The target was DNA-directed RNA polymerase subunit Rpo3 from unclassified Candidatus Micrarchaeota, possibly just one domain of it.

Target sequence: MIMKIIKETEKILEFEVECMTSEANAMRRTIIGGLPIYAIDKVVFYENNSTYFDEFIAHRIGLVPMKIPMKATEDSEEVMLTLNVSDRNVYSRDIKGEGDIKVANGDIPIVKLIENQSVRTECIARVGLGRAHAKFQAGIASYTKVSDGKFKFMVESFGQMKAKDMVLKAIDLIQANLEKVENAVE

Starting minibinder sequence: GTLRVTLNGKERTLDMSKEEFDKFMKKGLEEFGFDDDEDVPPLIVKAFLKKKGIKVKPNDKIKLSFEQ

In silico complex, binder last:
Amino acid sequence: MIMKIIKETEKILEFEVECMTSEANAMRRTIIGGLPIYAIDKVVFYENNSTYFDEFIAHRIGLVPMKIPMKATEDSEEVMLTLNVSDRNVYSRDIKGEGDIKVANGDIPIVKLIENQSVRTECIARVGLGRAHAKFQAGIASYTKVSDGKFKFMVESFGQMKAKDMVLKAIDLIQANLEKVENAVE
Amino acid sequence: GTLRVTLNGKERTLDMSKEEFDKFMKKGLEEFGFDDDEDVPPLIVKAFLKKKGIKVKPNDKIKLSFEQ
């Protein structure tokens, strides 16, 4: 499968590809729903005397895009992060992790805290797939049919990984499944 | 058994059983998780034909039938 790149930025990839319609559909669905993506899935609250319910804060935390190492798989280990803020507004950049695991966008507002209000949490990030929950979605993908067997794709990343890497990973996942079938049947 | 493969009206035949083809299709559907997707079977068929030395072009229309 050979891609002709038309436009490439960190967040946008436009390309043409010659493939069957079923391959184009499989690629689109894998990009949207099949990429292994870290997202915060559990939040343990040690303190929350804000005016917001724990579940509201946890939901907003869970939607914060996480930067993803390219080697992440469905078997990758859970990662712990912390969020401990008092007396001021809370942003996604206040979510702290170790090593390479960090939020992709630090400017996302989480909750407003005033004087004498605090939120103290532990956050557990895990790998999931966009088809299971939107927080694990890496971006959007669409295509138009140029001619029989030729499609023009547009892919936009939410920031967890480069748009080109989303496409390359999706192709690898589809090919890996087909190779398993080819190798298991004689 | 004989599998008859038509690619855009051009016919080829493979000496094989329907059981062999069905086994391949079953394994492929298991690996992809086929619960809603009419696009997965054509991917598996293309992979099967490739394994048998038949190249499928991007705009080919594939038709299969079994004799005997």

All structures and changes in binding described here came from computation, not experiment.

## Round 1: P58I

With the loop replacement P58I, predicted binding was weaker. The binder's Pro58 had rested against the target's Glu18, Cys19 and Gly149, whereas the isoleucine variant could not be placed reliably. Proline restricts the backbone, so it may have held the loop in a shape that suited this patch. The starting design remained the incumbent.

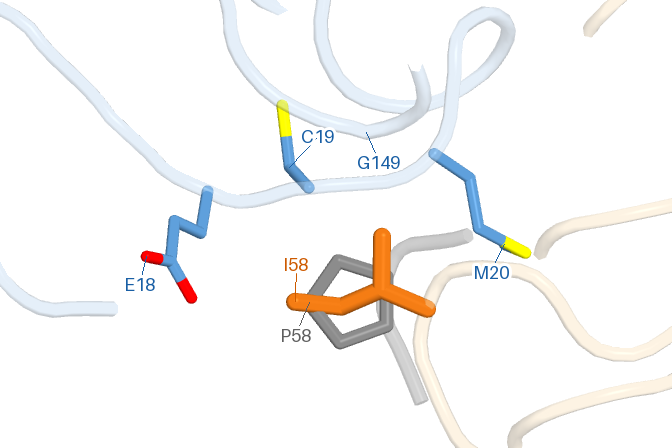
P58I near the target's Glu18, Cys19, Met20 and Gly149, with the old side chain in gray, the new one in orange and target residues in blue. These views use one predicted model apiece and draw its polar contacts as dashes; the text follows the consensus of the predictions, so the two can differ.

## Round 2: K46R

K46R, in the binder's second helix, had a negative predicted effect. Lys46 had lain against the target's Met20 and Glu23 and formed a salt bridge with the latter. Arginine preserved the charge, yet the position of the binder became uncertain. Its broader, flat tip may have fitted less well than lysine's small amino group. Lysine was kept.

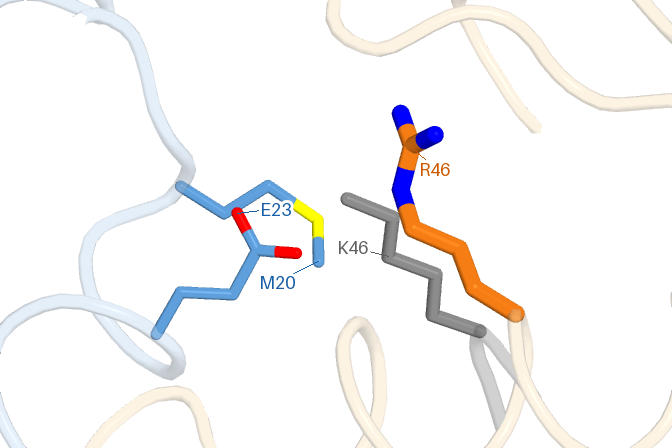
K46R beside the target's Met20 and Glu23.

## Round 3: P42I

P42I, also in the second helix, gave a predicted gain. Both side chains touched the target's Ser22, and the changes in contact came elsewhere. The binder's Phe32 and Ile44 reached the target's Val181 and its Val56 met the target's Met20, while a few contacts from the first helix lapsed. Exchanging a rigid ring for a branched hydrophobic side chain may have let the helix settle differently. This variant became the incumbent.

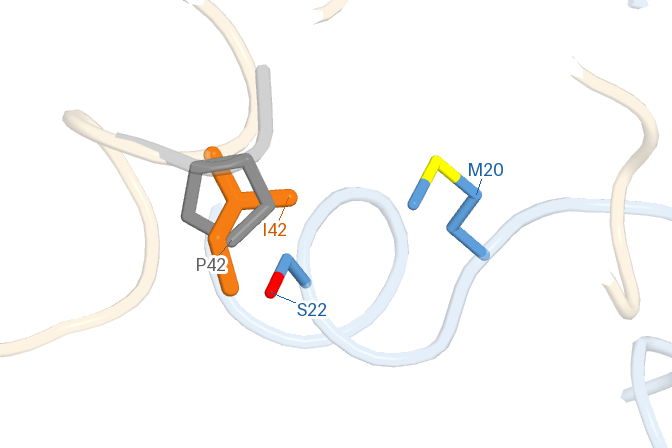
P42I with the target's Met20 and Ser22.

## Round 4: F34M

Predicted binding was stronger after F34M, in the loop between the binder's helices. Phe34 had leaned on the target's Arg131, while methionine only grazed that residue and Thr30. A flexible chain may have been easier to accommodate than a ring, but the contacts did not explain the gain. Met34 was carried forward.

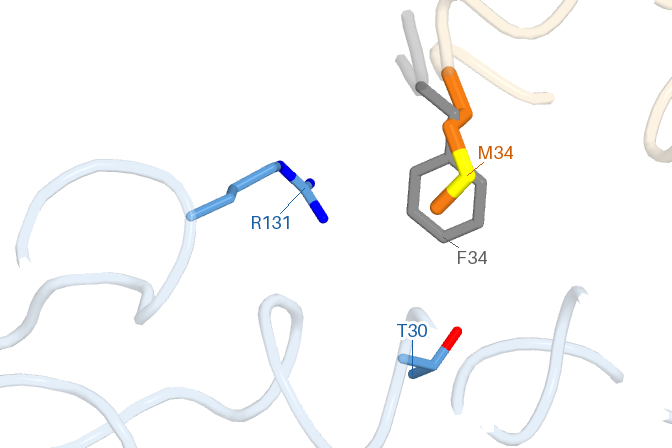
F34M near the target's Thr30 and Arg131.

## Round 5: F32L

F32L, in the binder's first helix, brought a large predicted loss. Leucine touched the same target residues as phenylalanine: Asn177, Leu178 and Val181. Elsewhere, the binder's Ile44 left the target's Val181, and the binder's Lys51 lost a backbone hydrogen bond to the target's Glu182 as Lys50 gained a salt bridge there. The smaller leucine probably filled the hydrophobic patch less completely. The incumbent stood.

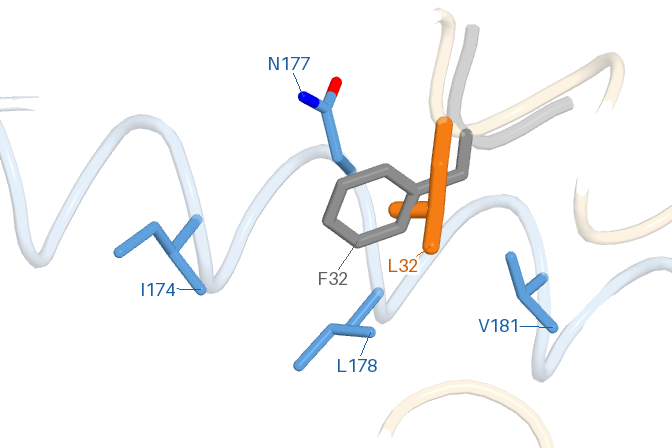
F32L against the target's Ile174, Asn177, Leu178 and Val181.

## Round 6: E31L

One position earlier, E31L made the binder more likely to bind, by the model. Glu31 had touched the target's Lys180, Val181 and Ala184 without forming a salt bridge. Leucine retained Lys180 and Val181, and plausibly suited the valine and the lysine's hydrocarbon stem better than a carboxylate did. The binder's Phe48 also gained contact with the target's Val185, and its Lys50 paired with the target's Glu182. The replacement joined Ile42 and Met34 in the incumbent.

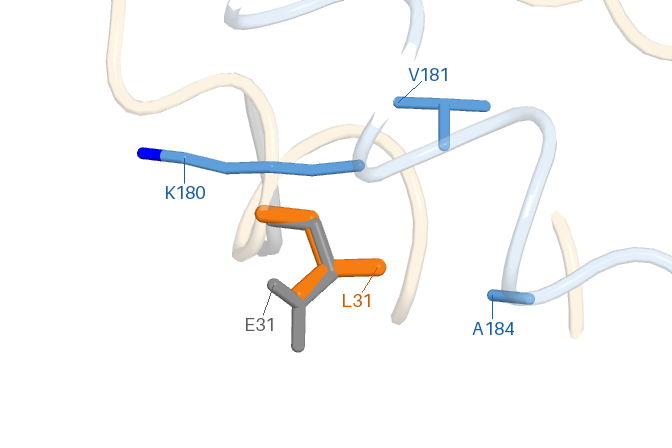
E31L alongside the target's Lys180, Val181 and Ala184.

## Round 7: F32L

F32L was tried again, now next to Leu31, and predicted binding was far weaker. Phe32 had covered the target's Asn177, Leu178 and Val181, with a hydrogen bond from its backbone to Asn177. Leucine reached only the target's Ile174, and the hydrogen bond passed to the binder's Leu31. The binder's Phe48 and Lys50 also lost their new contacts. A loss in both backgrounds suggested that this site needed the ring's size or shape, and Phe32 stayed.

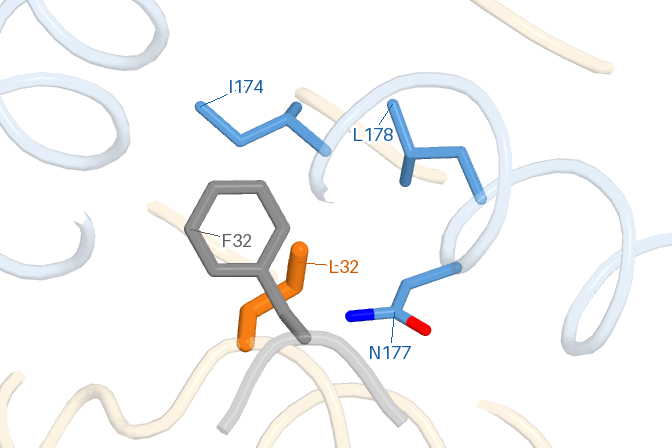
F32L near the target's Ile174, Asn177 and Leu178, with the old binder superimposed on the new pose.

## Round 8: F48I

The predicted effect of F48I, in the second helix, was strongly negative. Isoleucine still touched the target's Val185, as phenylalanine had, but the first helix shifted: the binder's Leu31 and Phe32 both left the target's Val181. Phe48 may therefore have helped to position the two helices, a role that a shorter, branched side chain could not fill. The incumbent was unchanged.

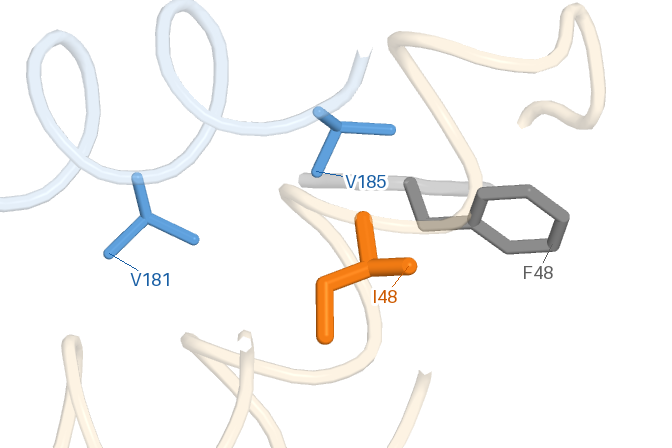
F48I with the target's Val181 and Val185.

## Round 9: F48W

F48W, at the same position, left the binder much less likely to bind, by the model. Tryptophan gave up the contact with the target's Val185 and found no lasting substitute, while the first helix rearranged much as it had with isoleucine. With both a smaller and a larger side chain faring badly, a close fit to phenylalanine seemed more important than hydrophobicity alone. Phe48 was retained.

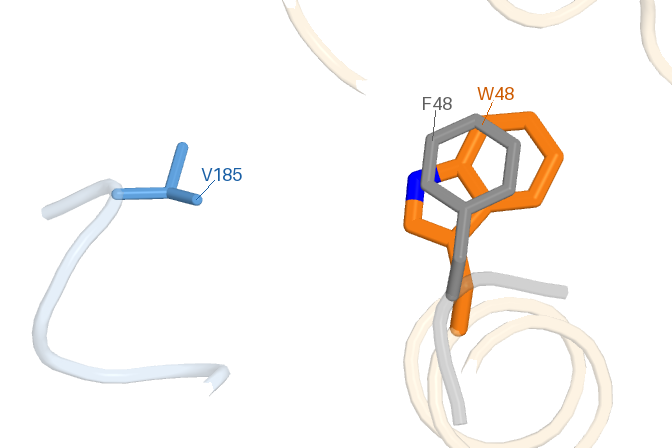
F48W near the target's Val185.

## Round 10: D60E

The loop replacement D60E left predicted binding about the same. Aspartate and glutamate each only brushed the target's Met20, and the one new contact was between the binder's Lys27 and the target's Ala184. At the fringe of the interface, lengthening an acidic side chain apparently mattered little. The incumbent kept Asp60.

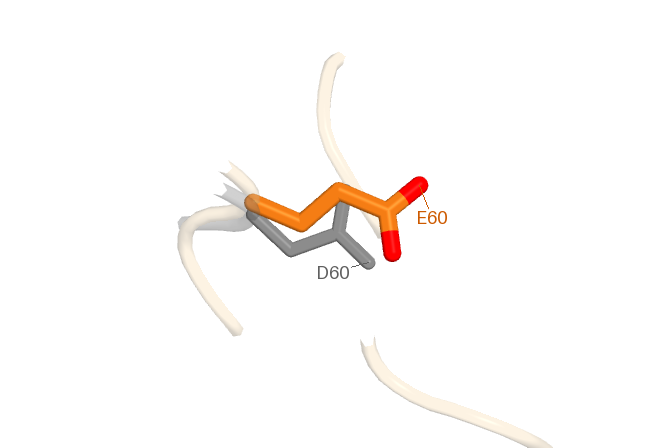
D60E, with no target residue close enough to be drawn.

## Round 11: D39E

D39E, in the second helix, produced a large predicted loss. The binder's Asp39 had nestled against the target's Ser22 and Asn25, hydrogen bonding to both, and with glutamate no dependable arrangement of the complex emerged. Hydrogen bonds are sensitive to distance and angle, so one extra methylene probably carried the carboxylate out of position. The replacement was dropped.

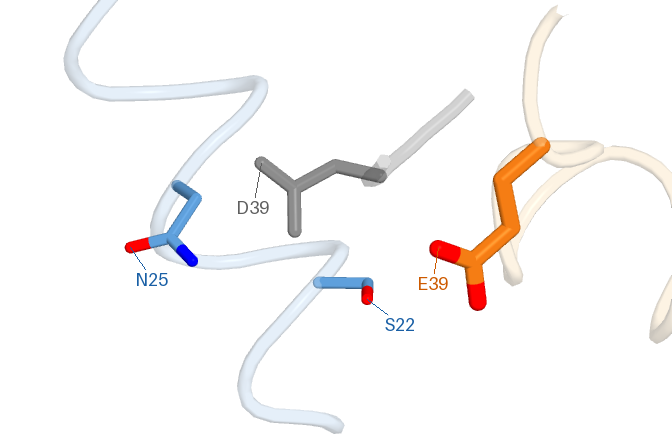
D39E beside the target's Ser22 and Asn25, with the variant superimposed on the earlier design's pose.

## Round 12: D39T, F48D and K52F

Combining D39T, F48D and K52F, all in the second helix, made predicted binding far weaker, and the binder could not be positioned with confidence. Threonine removed the carboxylate that had bonded to the target's Ser22 and Asn25, and aspartate put a charge where a ring had met the target's Val185. Phenylalanine could not reproduce the hydrogen bond from the binder's Lys52 to the backbone of the target's Glu186. Any of these might have been responsible, and none was kept.

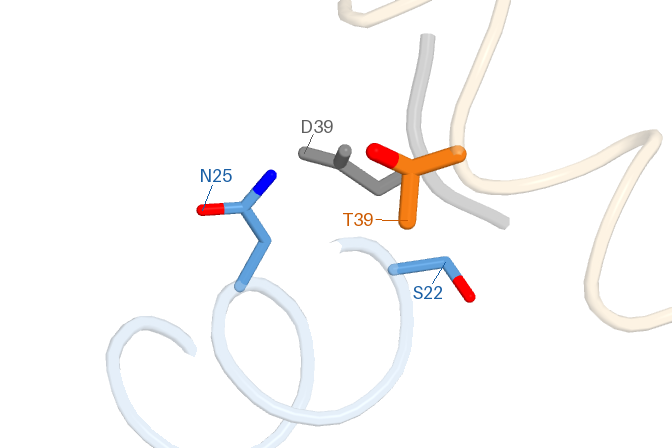
D39T with the target's Ser22 and Asn25.

## Round 13: F24Y, F32T and K52M

F24Y and F32T in the first helix, together with K52M in the second, had a strongly negative predicted effect. Tyr24 preserved the contact with the target's Val185. Thr32 only skimmed the target's Arg131 and Asn177, leaving Leu178 and Val181, and Met52 lost the hydrogen bond to the target's Glu186. The result agreed with the earlier losses on shrinking Phe32, though the three effects could not be separated. The incumbent held.

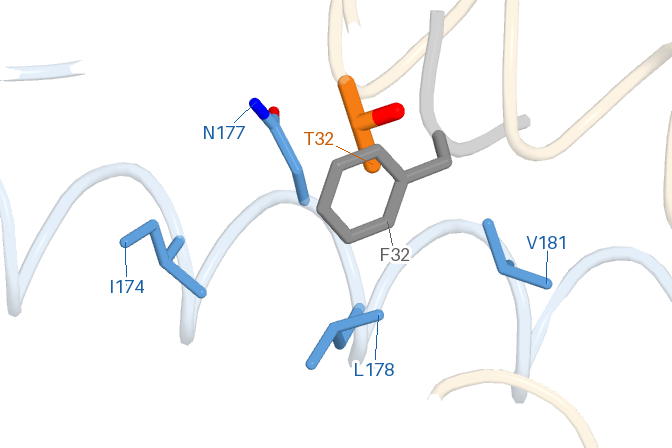
F32T near the target's Ile174, Asn177, Leu178 and Val181.

## Round 14: L31E, L43Y and F48W

L31E, L43Y and F48W together resulted in a large predicted loss, with no trustworthy placement of the binder. L31E undid the replacement from round 6, beside the target's Lys180 and Val181, and F48W had already fared badly alone. Tyrosine added bulk where the binder's Leu43 had sat against the target's Ser22 and Glu23, but its own effect remained unknown. All three were discarded.

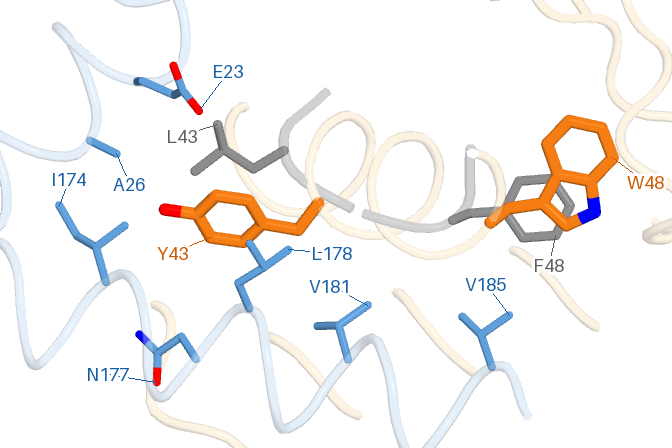
L43Y and F48W with target residues including Glu23, Ala26, Leu178, Val181 and Val185.

## Round 15: I42M

With I42M, the binder was less likely to bind, by the model. Isoleucine had sat against the target's Ser22, whereas methionine made only glancing contact with it and Met20. The binder's Ile62 also left the target's Met20, and the salt bridge to the target's Arg29 passed from the binder's Asp36 to Asp37. Having outperformed both proline and methionine, isoleucine seemed to offer a suitably compact, branched shape, and it stayed.

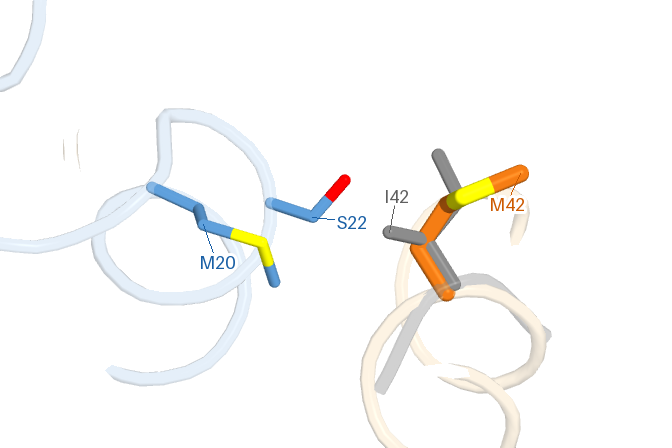
I42M beside the target's Met20 and Ser22.

## Round 16: R4I, F24R and A47F

R4I in the first strand, F24R in the first helix and A47F in the second together gave a predicted gain. Position 4 made no persistent target contact before or after. Arg24 kept phenylalanine's contact with the target's Val185, added Val181, and hydrogen bonded to the backbone of Val181 and Glu182, a good use for a long side chain tipped with donors. Ala47 had scarcely reached the target, whereas Phe47 spread over its Leu178, Glu179 and Glu182.

The binder's Leu31 and Phe32 left the target's Val181, as in rounds 8 and 9, so that shift was not always accompanied by a loss. The new contacts at positions 24 and 47 offered plausible explanations, but no replacement was tested alone. All three entered the incumbent.

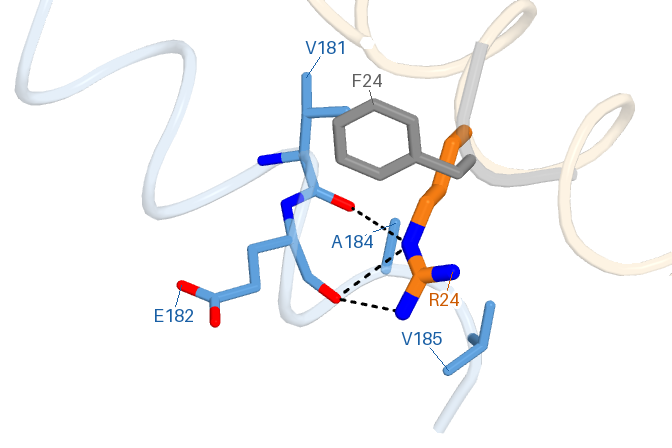
F24R with the target's Val181, Glu182, Ala184 and Val185, with the old binder superimposed on the new pose.

## The final design

The best design overall was that of round 16, carrying R4I, F24R, E31L, F34M, P42I and A47F. Its predicted binding was far stronger than that of the starting design, and its interface was modelled with confidence.

Final sequence: GTLIVTLNGKERTLDMSKEEFDKRMKKGLELFGMDDDEDVPILIVKFFLKKKGIKVKPNDKIKLSFEQ

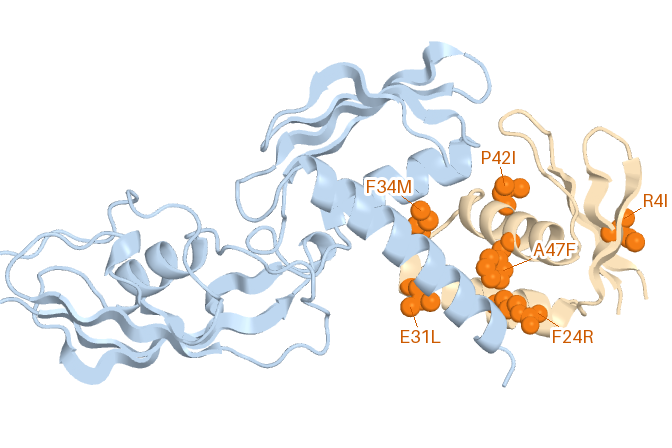
The whole final complex, with the target in pale blue, the binder in pale orange and side chains that differ from the start as orange spheres.

## What the predictions favored

Along the target's stretch from Ile174 to Val185, the predictions favored hydrophobic side chains of particular shapes: phenylalanine at binder positions 32 and 48, and leucine over glutamate at 31. Arg24, bonding to the target's backbone, and Phe47, covering the target's Leu178, were supported only as part of a combination.

Around the target's Glu18 to Asn25, they favored a short acid at binder position 39 for Ser22 and Asn25, a branched isoleucine at 42 against Ser22, lysine at 46 for Glu23, and proline at 58 against Glu18 and Cys19. Methionine was preferred to phenylalanine at binder position 34, finally lying against the target's Ala26 and Arg29, while position 60 tolerated either acid.

The changes to avoid were shrinking the binder's Phe32, resizing Phe48 in either direction, lengthening Asp39 or Ile42, and exchanging Lys46 for arginine or Pro58 for isoleucine. At these positions, preserving charge or hydrophobicity was not enough to preserve predicted binding.